Student: The target is a tetratricopeptide repeat protein from Thermogemmatispora sp., or one domain of it: QIGIPQIICNILYEYGFVYLEQERFELAEKAFNEMLSFIPEGGQDLIALAQYGLARVAAAKGQLNQALSLARASAKVLELVGYRYAKEVRNWLRSICQD

The starting binder is an antibody Fv: VH: EVQLVESGGGLVQPKGSLKLSCAASGFTLSDDSMNWVRQAPGKGLEWVARIMSKLLGYVTYYADSVKDRFTISRDDSQSMLYLQMNNLKTEDTAMYYCVRGLFDYWGQGTSVTVSS VL: DIQMTQSPASLSASVGETVTITCRASGNAGFNVAWFQQKQGKSPQLLVYNVFLLEDGVPSRFSGSGSGTQYSLKINSLQPEDFGSYYCQHNKASSVTFGGGTKLEIK

Computed backbone of the complex, before any changes:
């Protein structure tokens, strides 16, 4: 039983980005929000990953202010914990701010 | 446009049974988790049950107050959500809402009264 | 399960005022907090989800904030149509809990 919610979170994260690649933004948003409902207490890194996924969806829907808020929150946490995705999030955030 | 329309409420005696229905339209039901939420007269909101989307295997969850008495189910081909309520108690008296998994859309509710 | 303790239970304010409703979670509620408005005789409507994200169509005078165990809904420049009840929510896959509600009455 230990780790089942984290496994579900990882799967939902992967499906969320597959849906994004397919431009199925409503399904991507649902996947990342479902991910949030499974994150265990203390899972700040998983929250940050879900926030990044939701930022990607918001940007794809033209909701720049929400995308920036989510991506900044995500990057702040990932930088503090040295997570491998921090560079990806920061680079993406820079790209949408340069428009 | 997303619509959720509940039906099947009514007056029922204690220990009786009732089945609520929710007709969903304007979205693909299989893509969403779905909930029932209830509100006793003059009281706050109480979550009752959830059934997960097709992707998540239709897993069900229940509030402790209704566990083993209520069964949530869905028929995605007919765009229907159900709540089978058995062994009803007076404290189950409430307005019952059908709610989409992100809680972004709520039906109008169907009233259930459990009384002798 | 995380219990949400909402305060105040009742609030009176004048049009144009700024009001704040708070929820205390019995444990770290993380990002899984939402706020709902329910007008008399109507179904609840989502205002804010994931702590600070506004649902489409919700006026910008509504804002959410918080982290850990403390969360707030703020309504700037209160309007007559804001009268009603407000509920916070914590949402997990296996358990959803609502605050006890705040009845907002226009003075």
């Amino acid at each position: 039983q230990i780790g089942i919610p984290q496994i579900i979170c990882n799967i939902l994260y992967e499906y969320g980005f597959v849906y994004l690649e397919q431009e199925r933004f409503e399904l991507a948003e649902k996947a990342f929000n479902e991910m949030l409902s499974f994150i265990p207490e203390g899972g700040q890194d998983l929250i940050a990953l879900a926030q990044y996924g939701l930022a990607r969806v918001a940007a794809a829907k033209g909701q720049l202010n929400q995308a920036l808020s989510l991506a900044r929150a995500s990057a702040k946490v990932l930088e503090l914990v040295g997570y491998r995705y921090a560079k990806e999030v920061r680079n993406w955030l820079r790209s949408i701010c340069q428009d | 446009e997303v619509q959720l329309v509940e039906s099947g409420g009514g007056l029922v005696q204690p220990k009786g049974s009732l089945k609520l229905s929710c007709a969903a339209s304007g979205f693909t039901l299989s893509d969403d988790s779905m909930n029932w939420v209830r509100q006793a007269p003059g009281k706050g909101l109480e979550w009752v049950a959830r059934i997960m989307s097709k992707l998540l295997g239709y897993v069900t969850y229940y509030a402790d107050s209704v566990k083993d008495r209520f069964t949530i189910s869905r028929d995605d081909s007919q765009s229907m959500l159900y709540l089978q309520m058995n062994n009803l108690k007076t404290e189950d008296t409430a307005m019952y809402y059908c709610v989409r998994g992100l809680f972004d859309y709520w039906g109008q509710g169907t009233s259930v009264t459990v009384s002798s | 399960d995380i219990q949400m303790t909402q305060s105040p239970a009742s609030l009176s304010a004048s049009v144009g005022e700024t009001v704040t409703i708070t929820c205390r979670a019995s444990g770290n509620a993380g990002f899984n907090v939402a706020w709902f408005q329910q007008k008399q005789g109507k179904s609840p409507q989502l205002l804010v989800y994931n702590v600070f994200l506004l649902e489409d169509g919700v006026p910008s005078r509504f804002s959410g904030s918080g982290s850990g165990t403390q969360y707030s809904l703020k309504i700037n420049s209160l309007q007559p149509e804001d009268f009603g009840s407000y509920y916070c929510q914590h949402n997990k896959a296996s358990s959803v809990t609502f605050g006890g509600g705040t009845k907002l009455e226009i003075k």

Where do they meet?

Tutor: Mostly on the target's helices, at polar K30, N33, E34 and S37 and the hydrophobic patches around F38 and L70. Target residues have no prefix, while H: and L: mark the binder's heavy and light chains, each numbered sequentially. All structures and outcomes here are computed, not measured. Each mutant builds on the best design so far, the template.

Student: H:D31 rests against L27, and H:S33 hydrogen-bonds to E34. If H:D31H/H:S33R were the only difference, would binding remain the same?

Tutor: Yes, it is predicted to stay about the same, so the template stands. Histidine keeps L27, and arginine bonds with E34 and S37, but H:L56 loses L12, perhaps offsetting that.

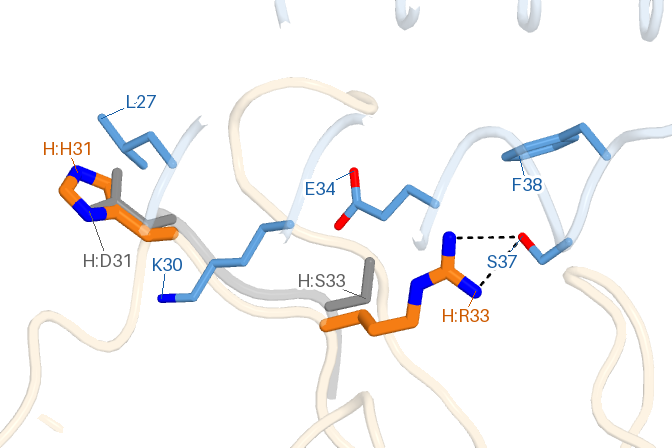
H:D31H/H:S33R near L27, E34 and S37, with old side chains gray, new ones orange and target residues blue. Each close-up shows one of several predicted models, with close polar atoms joined by dashes; a bond that most other predictions lack is treated as absent in the text.

Student: H:D32 forms a salt bridge with K30, and L:K92 bonds to I39's backbone. After H:D32G/L:K92R, does the binder attach better?

Tutor: No, it is predicted to attach far less well. No reliable pose emerges. Losing the salt bridge may matter, but either edit could be responsible.

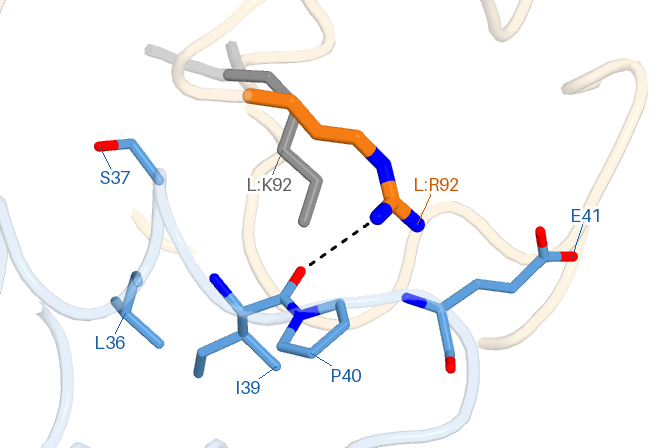
L:K92R beside S37, I39 and E41.

Student: H:D31 touches L27, and H:L102 lies against N33. Identify the impact of H:D31E/H:L102Q.

Tutor: Predicted binding strength increases, and this becomes the template. Glutamate keeps L27, while glutamine adds a hydrogen bond to N33. An amide plausibly suits that polar neighbor, though this mutant cannot separate the edits.

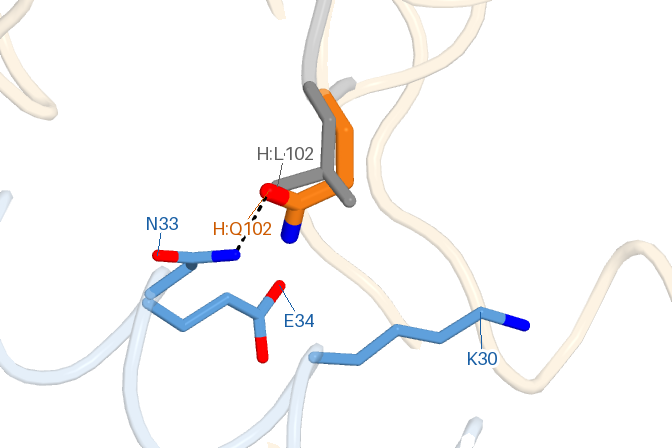
H:L102Q beside K30, N33 and E34.

Student: L:N50 hydrogen-bonds to N33, and L:L54 grazes Q66. Does L:N50S/L:L54H lose or gain affinity?

Tutor: It loses predicted affinity. Position L:54 gains a backbone hydrogen bond with Q66, but serine seems too short to keep the N33 bond.

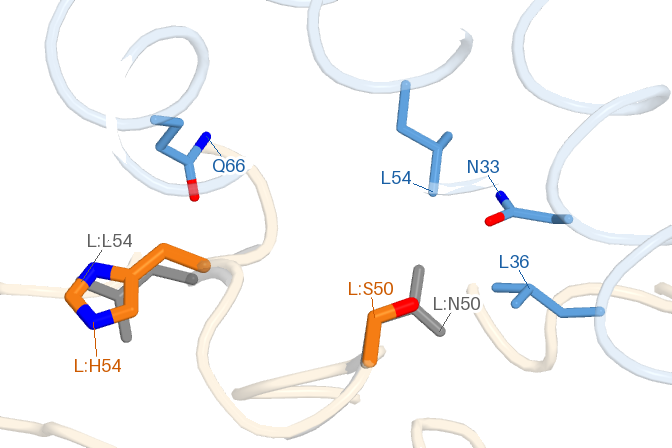
L:N50S/L:L54H with N33, L36 and Q66.

Student: L:F31 sits against L36, Q51 and L70. How does L:F31W fare against the target?

Tutor: It fares worse in the predictions. Tryptophan also reaches I47 and L54, but L:F52 loses L70 and L:K92 loses S37. The larger ring may displace its neighbors.

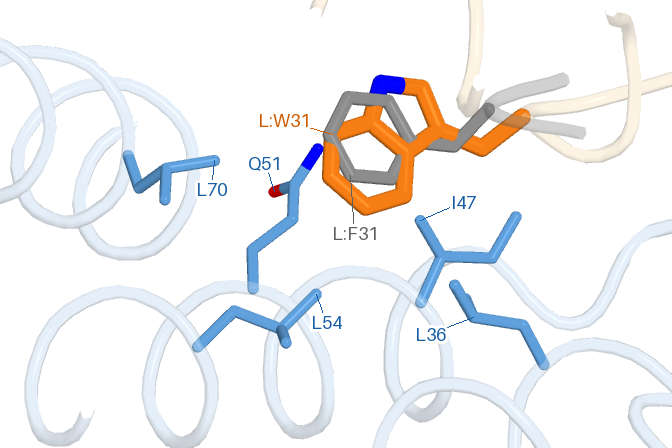
L:F31W among L36, I47, Q51, L54 and L70.

Student: H:E31 touches L27, while L:A93 nestles against S37 and F38, bonding backbone to backbone with S37. How would binding shift with H:E31D/L:A93G?

Tutor: It is expected to weaken greatly, with no dependable pose. Glycine removes a methyl group and may loosen the bonded backbone, though it is not the only edit.

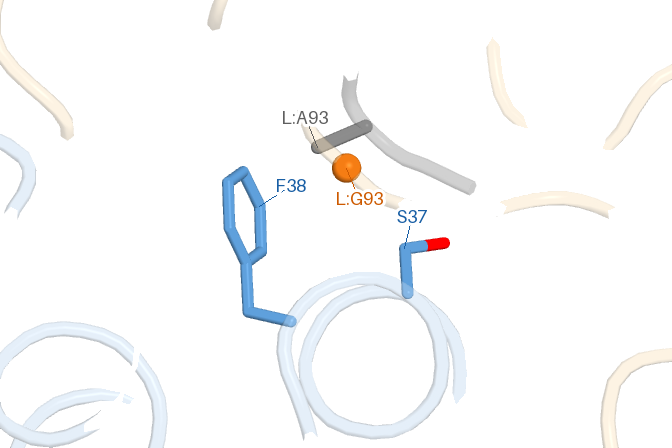
L:A93G beside S37 and F38.

Student: L:N91 just brushes S37. With L:N91D alone, would binding stay the same?

Tutor: No, it is predicted to decrease. Aspartate still brushes S37, L:N32 gains packing with L36, and L:K92 loses S37. These contacts offer no clear explanation.

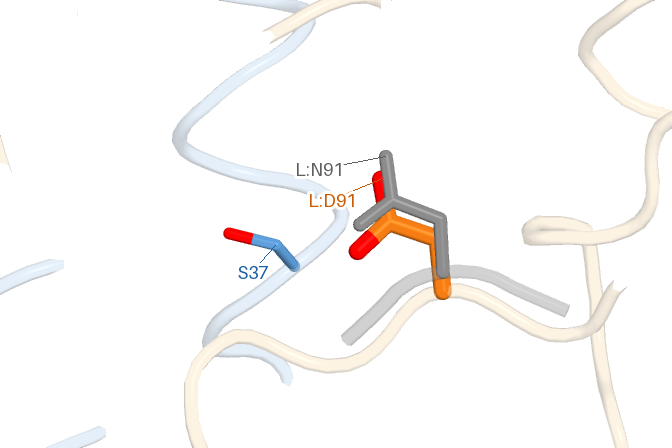
L:N91D next to S37.

Student: H:E31 meets L27, and H:G57 has no lasting contact. Does H:E31D/H:G57S attach better?

Tutor: No, modelled binding is about as before, and the template stays. Aspartate keeps L27, and serine finds no partner. Either acid seems acceptable, which points toward H:L102Q for the earlier gain and L:A93G for the earlier large loss.

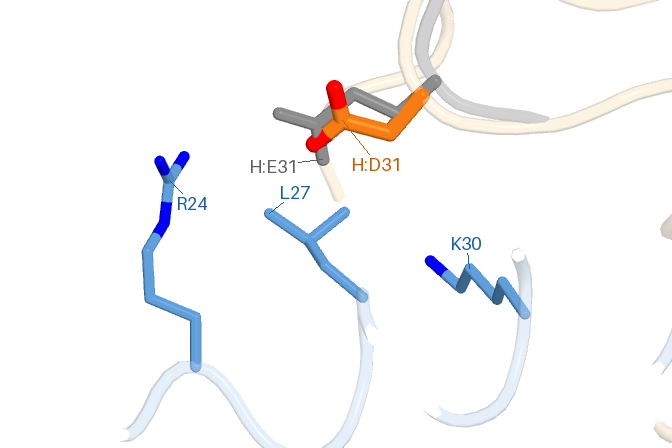
H:E31D near R24, L27 and K30.

Student: H:L56 covers L12 and F38, and L:N32 bonds to L36's backbone. What is the impact of H:L56G/L:N32Y?

Tutor: Computed binding strength decreases. Tyrosine keeps the bond and presses against L36 and I47, while H:S53 gains E34 and H:L55 gains L12. But glycine only skims the hydrophobic patch, which may outweigh those additions.

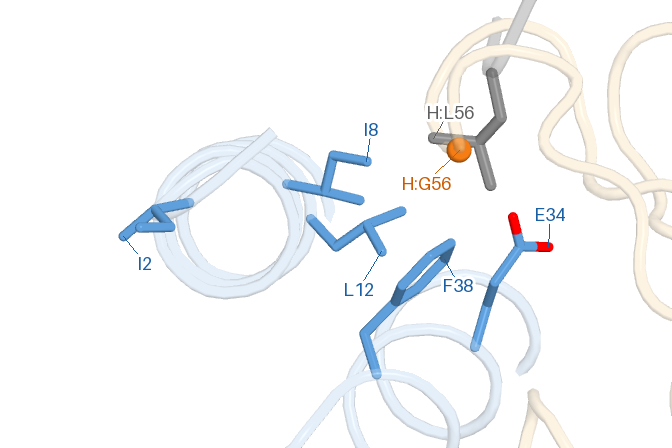
H:L56G facing I8, L12, E34 and F38.

Student: L:N50 bonds to N33, and L:L53 leans on Q66 and L70. Does L:N50F/L:L53N lose or gain affinity?

Tutor: It loses a great deal of predicted affinity, and its placement is uncertain. Both swaps look mismatched: phenylalanine cannot supply the hydrogen bond, and asparagine is a polar partner for L70.

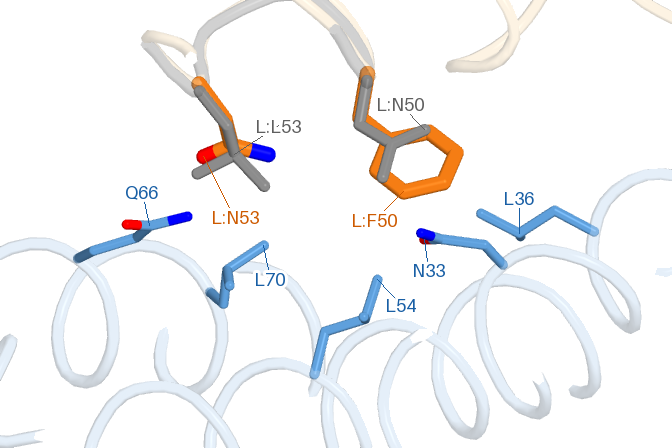
L:N50F/L:L53N with N33, Q66 and L70.

Student: H:V59 has no regular partner, and framework residue L:Y49 hydrogen-bonds to E29. How does H:V59L/L:Y49H fare?

Tutor: About equally in the predictions, so neither edit is kept. Leucine grazes I8 and histidine lets go of E29, suggesting that bond is dispensable.

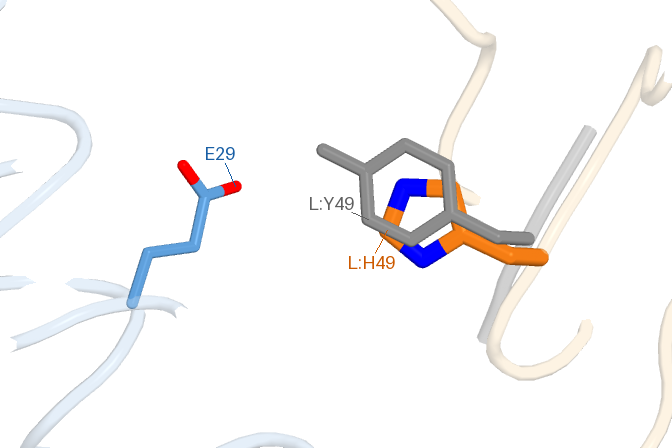
L:Y49H near E29.

Student: L:L53 contacts Q66 and L70, while L:K92 meets S37 and I39's backbone. How would binding shift with L:L53Y/L:K92W?

Tutor: It is predicted to weaken sharply. The bulky rings may not fit, but without a trustworthy pose that remains a guess.

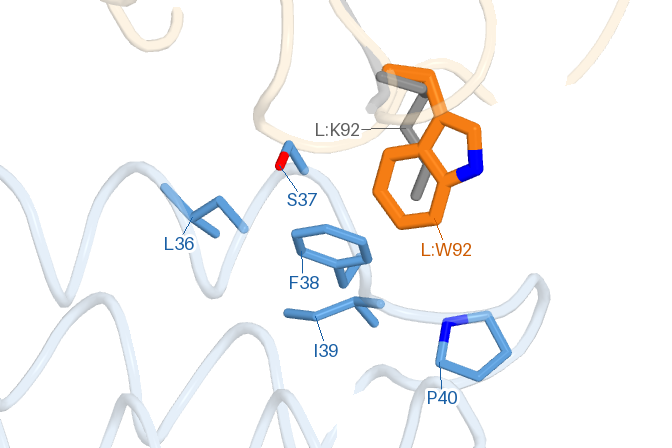
L:K92W laid onto the template's pose, near S37, F38 and I39.

Student: H:E31 touches L27, and L:F31 contacts L36, Q51 and L70. If only H:E31L/L:F31N changed, would binding hold steady?

Tutor: No, computed binding falls steeply, and no pose is convincing. Small, polar asparagine probably cannot replace the ring, although losing the acid could contribute.

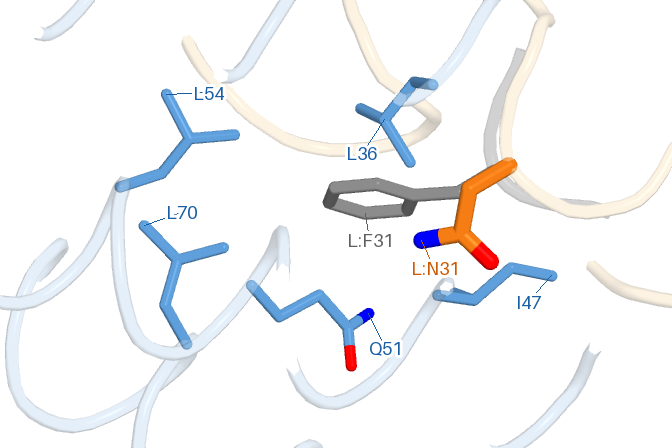
L:F31N among L36, Q51 and L70.

Student: H:L56 lies on L12 and F38, and L:A93 on S37 and F38. Does H:L56V/L:A93E attach better?

Tutor: No, it is expected to attach less well. Both positions keep their partners, valine adds I8, and other contacts form, though L:K92 loses S37. The contacts do not explain the decline.

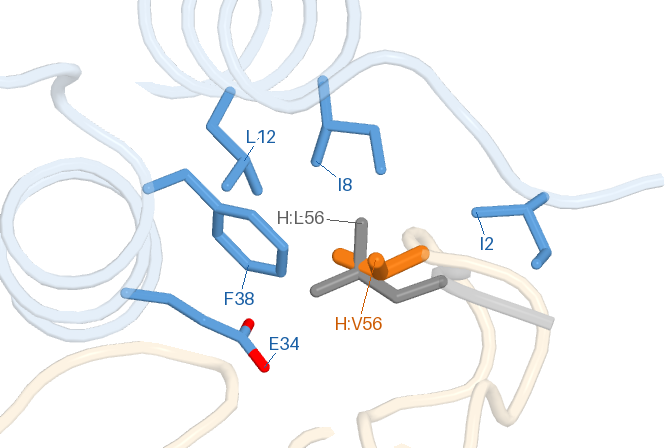
H:L56V near I8, L12 and F38.

Student: L:N32 hydrogen-bonds to L36's backbone. Identify the impact of L:N32T.

Tutor: Predicted binding strength increases, making this the template. Threonine trades the bond for packing against L36, L:N28 engages E41, and L:K92 releases S37 and I39. A compact, partly nonpolar side chain may seat this loop better.

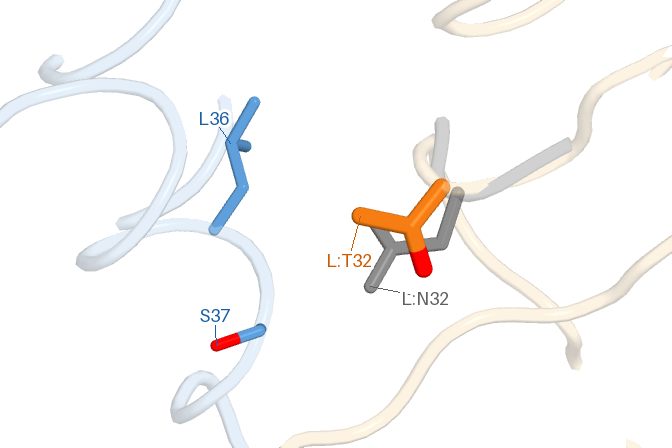
L:N32T beside L36 and S37.

Student: L:F52 rests on L70, and L:E55 makes no persistent contact. Does L:F52W/L:E55A lose or gain affinity?

Tutor: It gains predicted affinity, and both edits enter the template. Tryptophan still rests on L70, and alanine has no partner. A broader ring or one less negative charge might help, but the contacts cannot say which.

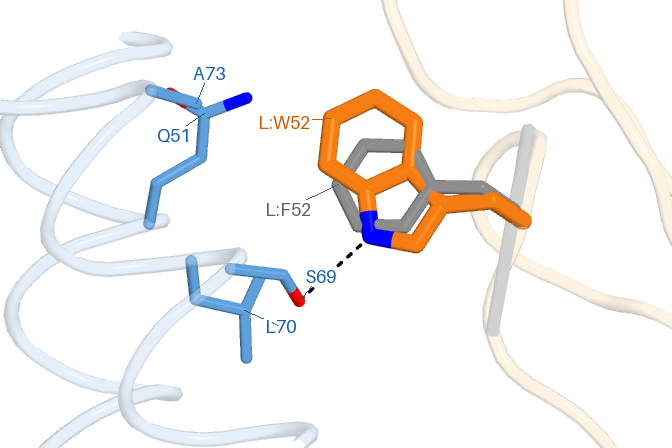
L:F52W near S69, L70 and A73.

Student: H:L56 now touches L12, E34 and F38, and L:A93 still meets S37 and F38. How does H:L56I/L:A93L fare?

Tutor: Far worse in the predictions, with no settled pose. Leucine may crowd the backbone bond to S37, or isoleucine's branching may fit poorly.

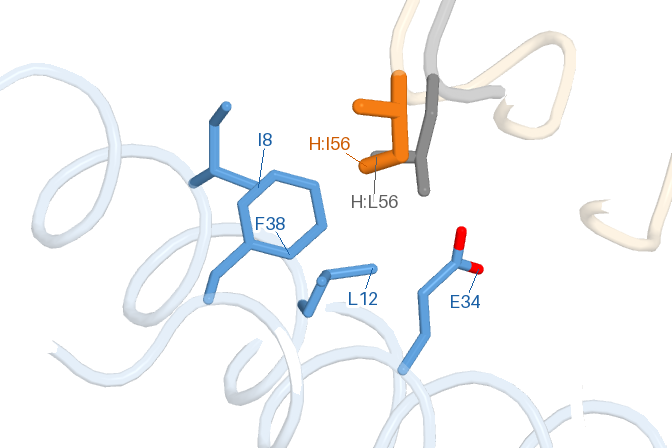
H:L56I beside L12, E34 and F38.

Student: L:N28 lies against E41 and makes a backbone hydrogen bond with it, while L:G30 skims I47. How would binding shift with L:N28E/L:G30D?

Tutor: It is expected to weaken. Glutamate leaves E41, perhaps through charge repulsion. Aspartate meets I47 as L:F31 loses it, and H:E31 switches its salt bridge from K30 to R24.

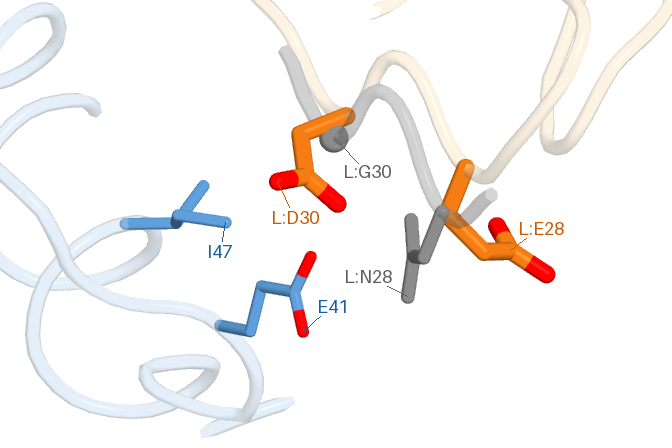
L:N28E/L:G30D with E41 and I47.

Student: Which design is best overall?

Tutor: The one carrying H:D31E/H:L102Q/L:N32T/L:F52W/L:E55A, which has a confidently modelled interface and is predicted to bind far better than the start: VH: EVQLVESGGGLVQPKGSLKLSCAASGFTLSEDSMNWVRQAPGKGLEWVARIMSKLLGYVTYYADSVKDRFTISRDDSQSMLYLQMNNLKTEDTAMYYCVRGQFDYWGQGTSVTVSS VL: DIQMTQSPASLSASVGETVTITCRASGNAGFTVAWFQQKQGKSPQLLVYNVWLLADGVPSRFSGSGSGTQYSLKINSLQPEDFGSYYCQHNKASSVTFGGGTKLEIK

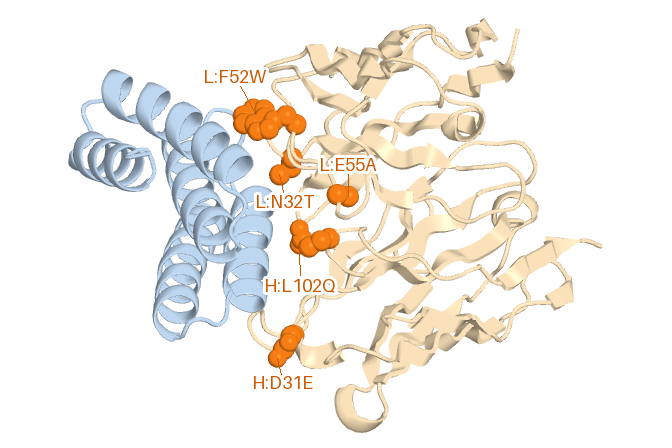
The final complex, with the target pale blue, the binder pale orange and changed side chains as orange spheres.

Student: What does this target want from a binder?

Tutor: Along its polar stretch, the predictions favor acids at H:31 and H:32 beside K30, and the amides H:Q102 and L:N50 around N33. On the hydrophobic patches, they favor H:L56 over L12 and F38, compact L:T32 on L36, and L:F31, L:W52 and L:L53 around L70. Small L:A93 holds the backbone bond to S37, and neutral L:N28 meets E41.

They argue against tryptophan at L:31 and aspartate at L:91. Less certainly, because those edits come in pairs, they also discourage replacing H:L56, L:N50, L:L53 or L:A93, enlarging L:K92, or adding acids near E41 and I47. Matching shape and polarity seems to matter more than adding contacts.